The starting design was a helical minibinder of 67 residues, with its first two helices set against a target annotated as ubiquitin. All structures and outcomes described here were computed, and none was measured.

Target: MYITVTVDMNRYSGKRFDLRLSDQYTAKKVIDLVWGIEKLEVPRRDGSWIRVQNKETHVYGSQILAERGVTNGDRLEIL

Starting design: HPVTEKEVFKLVFDVLDLIEKLSPDNQKKIRKKLREFMAILEAKKYDEAYEAAKKMIAELKALLAAQ

Co-folded model of the target and the binder:
């Protein structure tokens, strides 16, 4: 299912933006998409770590967003 | 009490911050251990993950001091 989330890049560009994505994506896939959108030149961190700010949970590596409880309107901080 | 995911992630933040300070060569040295740690964490073995993170923090600090 496609959902809209807020991506918080406070550790990188400092931008915050909405992103429409599949809730079947992995944390790695989300980070790859974000790097392409932002055109970041710094290397991605090993492990693909995301904090779900509004739920105090995390999604990382190959974990799927929906299986970790990410839903429409969640705020995702890229670590 | 049993270790929670939240408690483990307090150490994960420290691990990530320390790795960022390493040279590229030292980052390569730690990658296998990071992957092993992530496997423990994905298995939800939080007591084991907590101990592994503490050990990794000590190793990361030693690598920083040596470079």

The binder's Phe9, Val12, Leu16, Met38 and Leu41 gathered around Trp49, on a strand of the target, while binder Phe13 lay against target Arg51 and Leu79. Salt bridges joined binder Glu5, Lys6, Glu20 and Arg31 to target Arg68, Glu56, Arg45 and Asp46, respectively.

## Mutant 1: Y46F

Y46F removed a hydroxyl from binder Tyr46, a helix 3 residue with no lasting target contact. Predicted binding stayed about level, and the swap was not kept. Phenylalanine also stayed clear of the target, which probably explains the indifference.

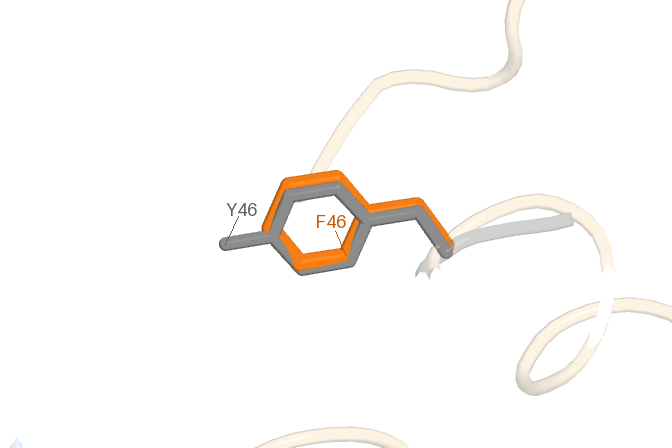
Y46F, with the old side chain gray and the new one orange; target residues, blue in other close-ups, are too distant to appear. Throughout, dashed lines are the polar contacts of just the one model drawn; a bond that most other predictions lack is treated as absent in the text.

## Mutant 2: F9W

F9W enlarged binder Phe9, which rested on the target's Trp49, His58 and Tyr60 from helix 1. The mutant was predicted to grip more loosely than the starting design. It could not be placed reliably, and the double ring may have been too bulky for this aromatic patch.

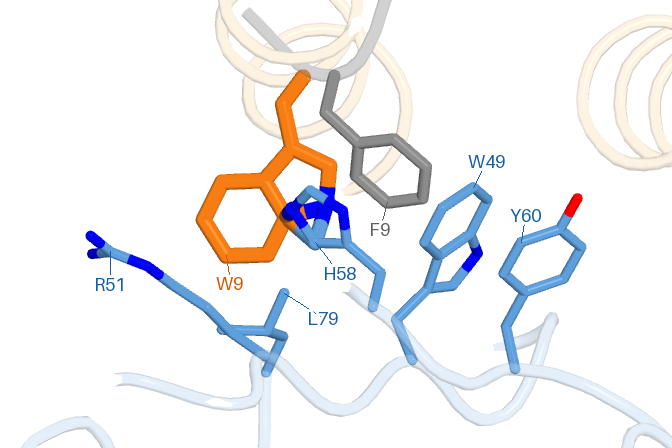
F9W beside target Trp49, Arg51, His58, Tyr60 and Leu79.

## Mutant 3: F37N+E42F

F37N+E42F altered binder helix 2, where Phe37 grazed target Trp49 and Glu42 leaned on target Tyr60. The modelled hold was weaker, and the binding geometry uncertain. Losing either a hydrophobic ring or a carboxylate could have been responsible.

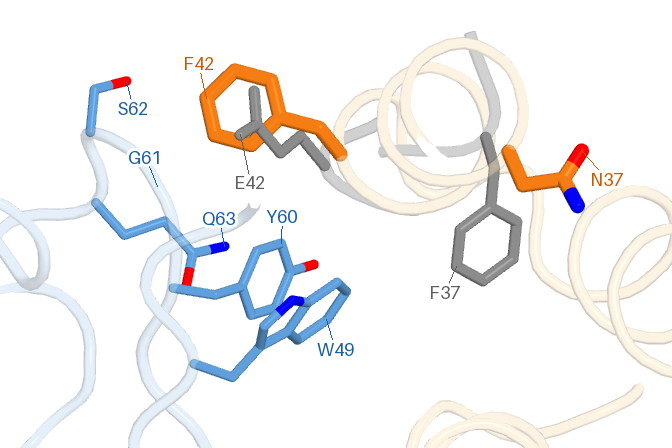
F37N+E42F near target Trp49, Tyr60, Gly61, Ser62 and Gln63.

## Mutant 4: R31M+L34F

R31M+L34F replaced two helix 2 residues that touched the target's loop residue Asp46, one through a salt bridge. The pair underperformed the starting design in the prediction. No dependable complex emerged. Methionine cannot form the bridge and phenylalanine may have crowded the loop, but their effects were not separated.

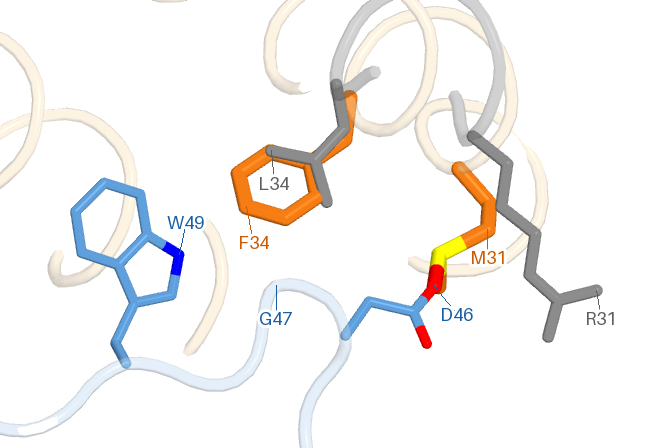
R31M+L34F near target Asp46, Gly47 and Trp49.

## Mutant 5: V12A

V12A trimmed binder Val12, which sat against target Trp49 from helix 1. Computed binding dropped. The binder's placement became unclear, plausibly because alanine covered too little of the indole ring.

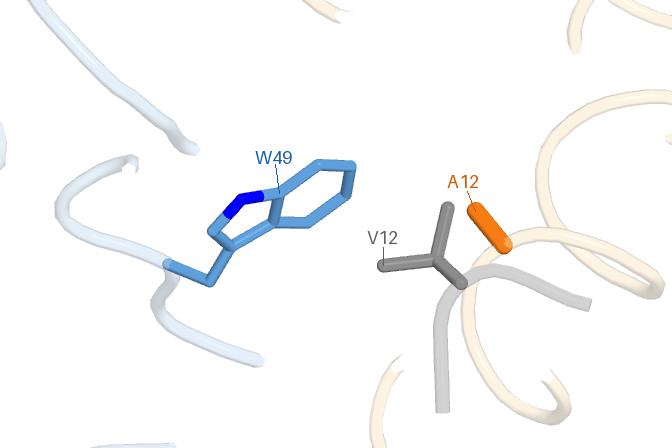
V12A beside target Trp49.

## Mutant 6: F9P

F9P put proline where binder Phe9 met target Trp49, His58 and Tyr60. The expected grip was looser than the starting design's. No trustworthy arrangement was found. Proline lacks a backbone amide hydrogen and probably disturbed helix 1, besides offering less packing surface.

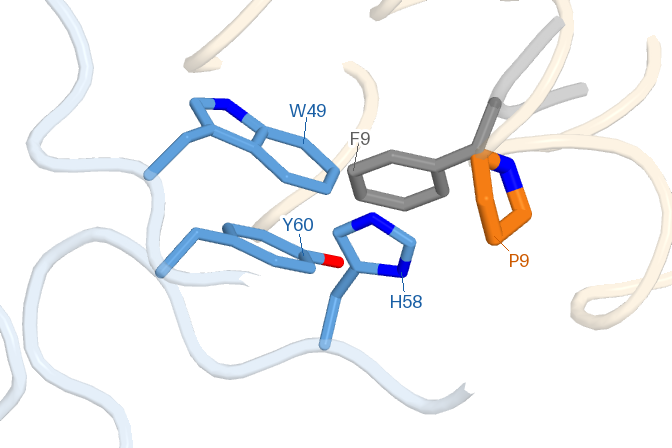
F9P facing target Trp49, His58 and Tyr60.

## Mutant 7: F9L

F9L exchanged the same ring, on the same three target residues, for a branched aliphatic side chain. The predicted hold was stronger, making this the best design so far. Binder Leu9 retained target Trp49 and Tyr60, binder Phe13 reached target His58, and binder Glu5 gained packing and a hydrogen bond with Tyr60. That tyrosine lost a backbone hydrogen bond with binder Leu41 and its contact with binder Glu42. A compact, helix-friendly hydrophobe may have let the neighbouring residues settle better.

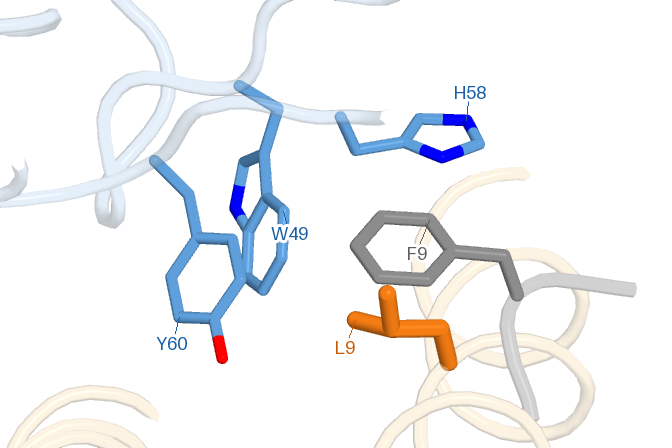
F9L facing target Trp49, His58 and Tyr60.

## Mutant 8: L16S+E42K

L16S+E42K was made with F9L in place. Binder Leu16, in helix 1, had touched target Arg45 and Trp49, with a backbone hydrogen bond to Arg45. Binder Glu42 by now lay against target Gly61 and hydrogen-bonded to the backbone and side chain of target Ser62. The mutant was computed to fall far short of the best design so far. Its position was unresolved, and lost hydrophobic cover, lost hydrogen-bond acceptors or both may have been the cause.

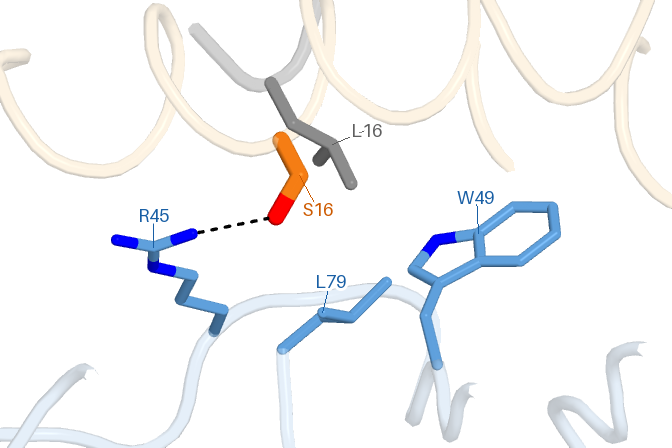
The L16S swap near target Arg45, Trp49 and Leu79.

## Mutant 9: E5S

E5S shortened binder Glu5 in helix 1, which had packed against and hydrogen-bonded to target Tyr60 while forming a salt bridge with target Arg68. Predicted binding dropped sharply. No reliable fit remained, probably because serine has neither the charge nor the reach of glutamate.

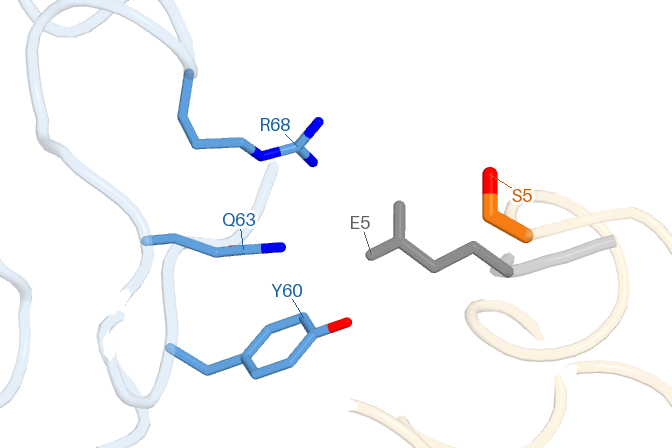
E5S near target Tyr60, Gln63 and Arg68.

## Mutant 10: L9Q+L34S

L9Q+L34S made two binder positions polar: Leu9, on target Trp49 and Tyr60, and Leu34, on target Asp46. The modelled grip was far looser than that of the best design so far. The complex was poorly defined. Reduced nonpolar packing was a likely cause, though neither swap could be singled out.

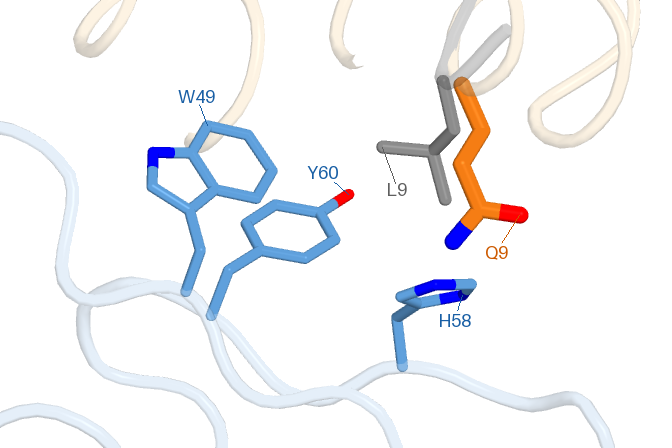
The L9Q swap, overlaid on the earlier design's pose, with target Trp49, His58 and Tyr60.

## Mutant 11: E42Y

E42Y placed a ring where binder Glu42 engaged the target's Gly61 and Ser62 loop. The computed hold was weaker. Tyrosine lay against target Tyr60 and Gly61 but made no hydrogen bonds to Ser62. Binder Leu9 also parted from target Trp49, and binder Leu34 from target Asp46. Ring packing apparently could not replace the carboxylate's polar contacts.

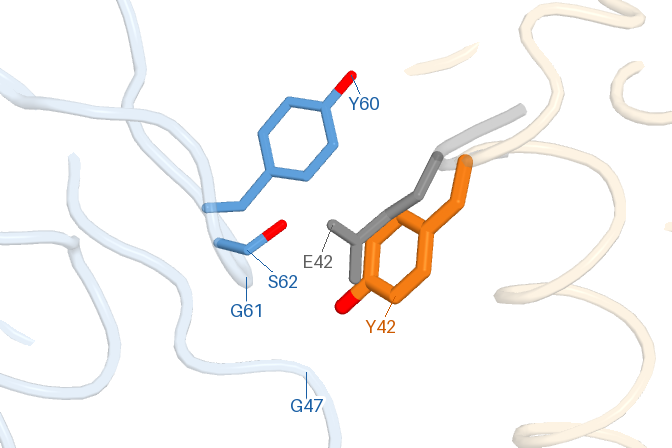
E42Y with target Gly47, Tyr60, Gly61 and Ser62.

## Mutant 12: F13M+L34I

F13M+L34I changed binder Phe13 in helix 1, then resting on target His58, and binder Leu34, next to target Asp46. The pair was predicted to outperform the best design so far, and both swaps were carried forward with F9L. Binder Met13 and Leu16 now touched target Leu79, and binder Ile34 kept the Asp46 contact, although binder Leu9 left target Trp49. Better packing around Leu79 may have helped, but neither swap was tested alone.

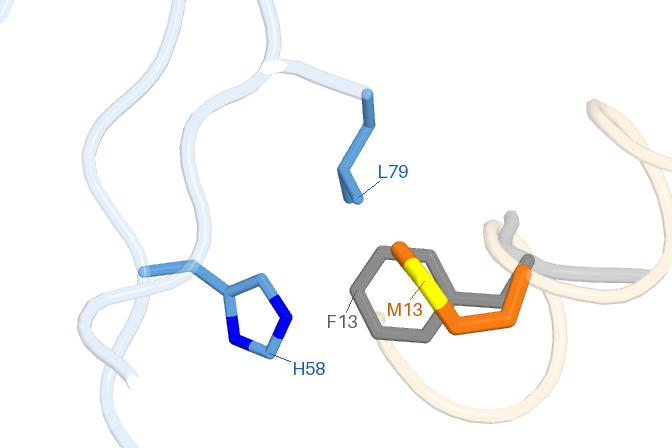
The F13M swap with target His58 and Leu79.

## Mutant 13: M13Y

M13Y returned a ring to binder position 13, where methionine touched target Leu79. Predicted binding rose greatly, and the swap was kept. Binder Tyr13 packed against both His58 and Leu79 of the target and hydrogen-bonded to the histidine. Target Tyr60 regained binder Glu42 and lost binder Leu9. Tyrosine probably suited this partly polar site by combining a broad ring with a hydroxyl, which phenylalanine and methionine both lack.

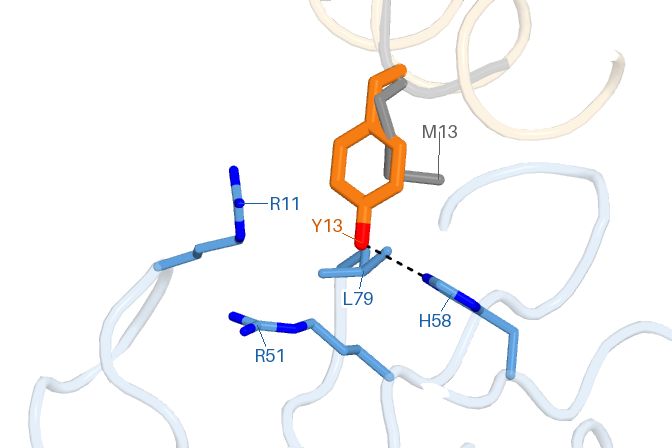
M13Y among target Arg11, Arg51, His58 and Leu79.

## Mutant 14: E42T

E42T shortened binder Glu42, which touched target Tyr60 and Gly61 and hydrogen-bonded to target Ser62. The mutant was expected to grip more loosely than the best design so far. Threonine made no persistent target contact, though binder Leu9 returned to Tyr60. It was probably too short to reach the loop.

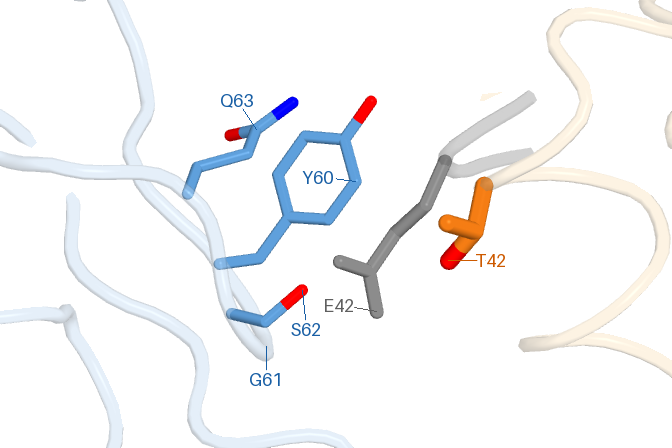
E42T near target Tyr60, Gly61, Ser62 and Gln63.

## Mutant 15: E5G

E5G removed the side chain linking binder Glu5 to target Tyr60 and Arg68. The modelled hold was far weaker. No clear docking emerged. Glycine can supply neither side-chain interaction and may also have loosened the helix.

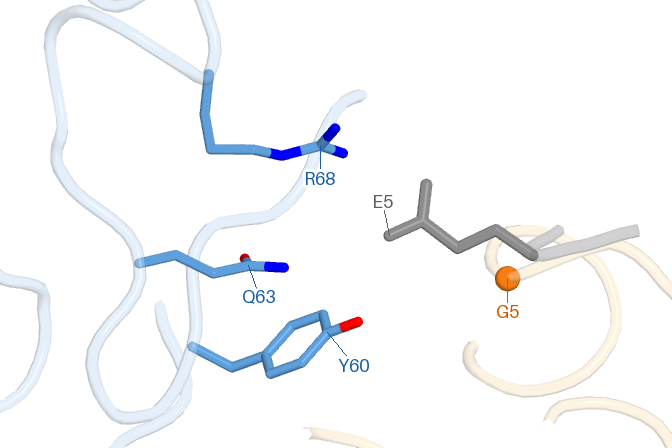
E5G near target Tyr60, Gln63 and Arg68.

## Mutant 16: E5D

E5D kept the charge facing target Tyr60 and Arg68 but shortened binder Glu5 by one methylene. In the prediction, it underperformed the best design so far by a wide margin. Its placement was again doubtful. Together with serine and glycine, aspartate suggested that the site needed glutamate's length and that charge alone was insufficient.

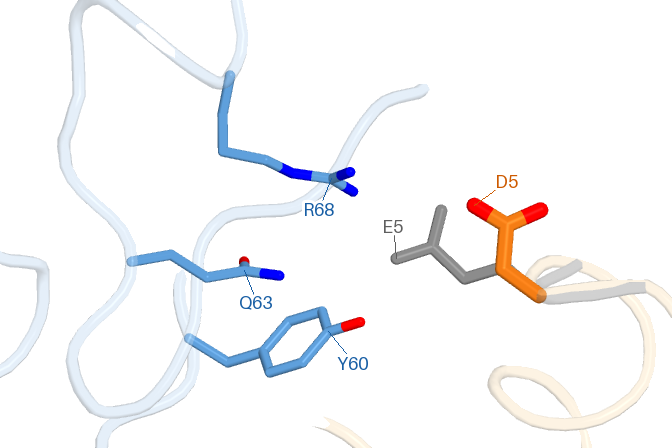
E5D, overlaid on the earlier design's pose, with target Tyr60, Gln63 and Arg68.

## Mutant 17: R31K

R31K exchanged one cation for another at binder Arg31, which packed against target Asp46 and formed a salt bridge with it. Computed binding stayed roughly level, and arginine was retained. Lysine preserved the bridge without the packing. Binder Leu9 gained contact with target Tyr60, while binder Glu20 stopped packing against target Arg45. A positive charge seemed to be the main requirement here.

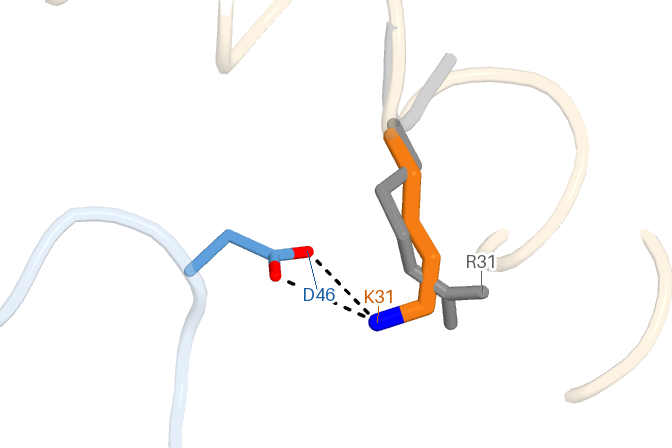
R31K beside target Asp46.

## The final design

The best design overall carried F9L+F13Y+L34I. It was predicted to bind far better than the starting design, and its interface was modelled with confidence.

Final design: HPVTEKEVLKLVYDVLDLIEKLSPDNQKKIRKKIREFMAILEAKKYDEAYEAAKKMIAELKALLAAQ

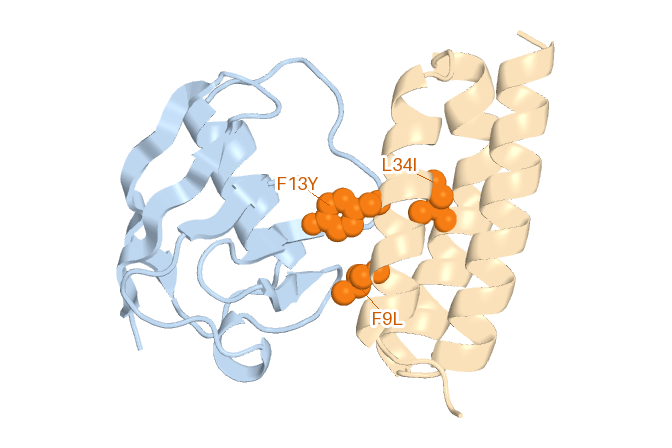
The final complex, with the target pale blue, the binder pale orange and side chains that differ from the start as orange spheres.

The predictions favored a hydrophobic face around target Trp49, formed in the final model by binder Leu9, Val12, Leu16, Phe37, Met38 and Leu41. At binder position 9, leucine did better than phenylalanine, tryptophan or proline. At position 13, tyrosine did best, spanning target His58 and Leu79. Isoleucine at 34 was favored only as part of a pair.

Around that face, the predictions favored long polar side chains on the binder: glutamate at 5 for target Tyr60 and Arg68, glutamate at 42 for the target's Ser62 loop, and arginine or lysine at 31 for target Asp46. Binder Glu20 kept its bridge to target Arg45 but was never varied. The predictions argued against shortening Glu5 or Glu42, putting a ring at 42 and shrinking Val12. On the less direct evidence of paired swaps, they also argued against making the hydrophobic face polar.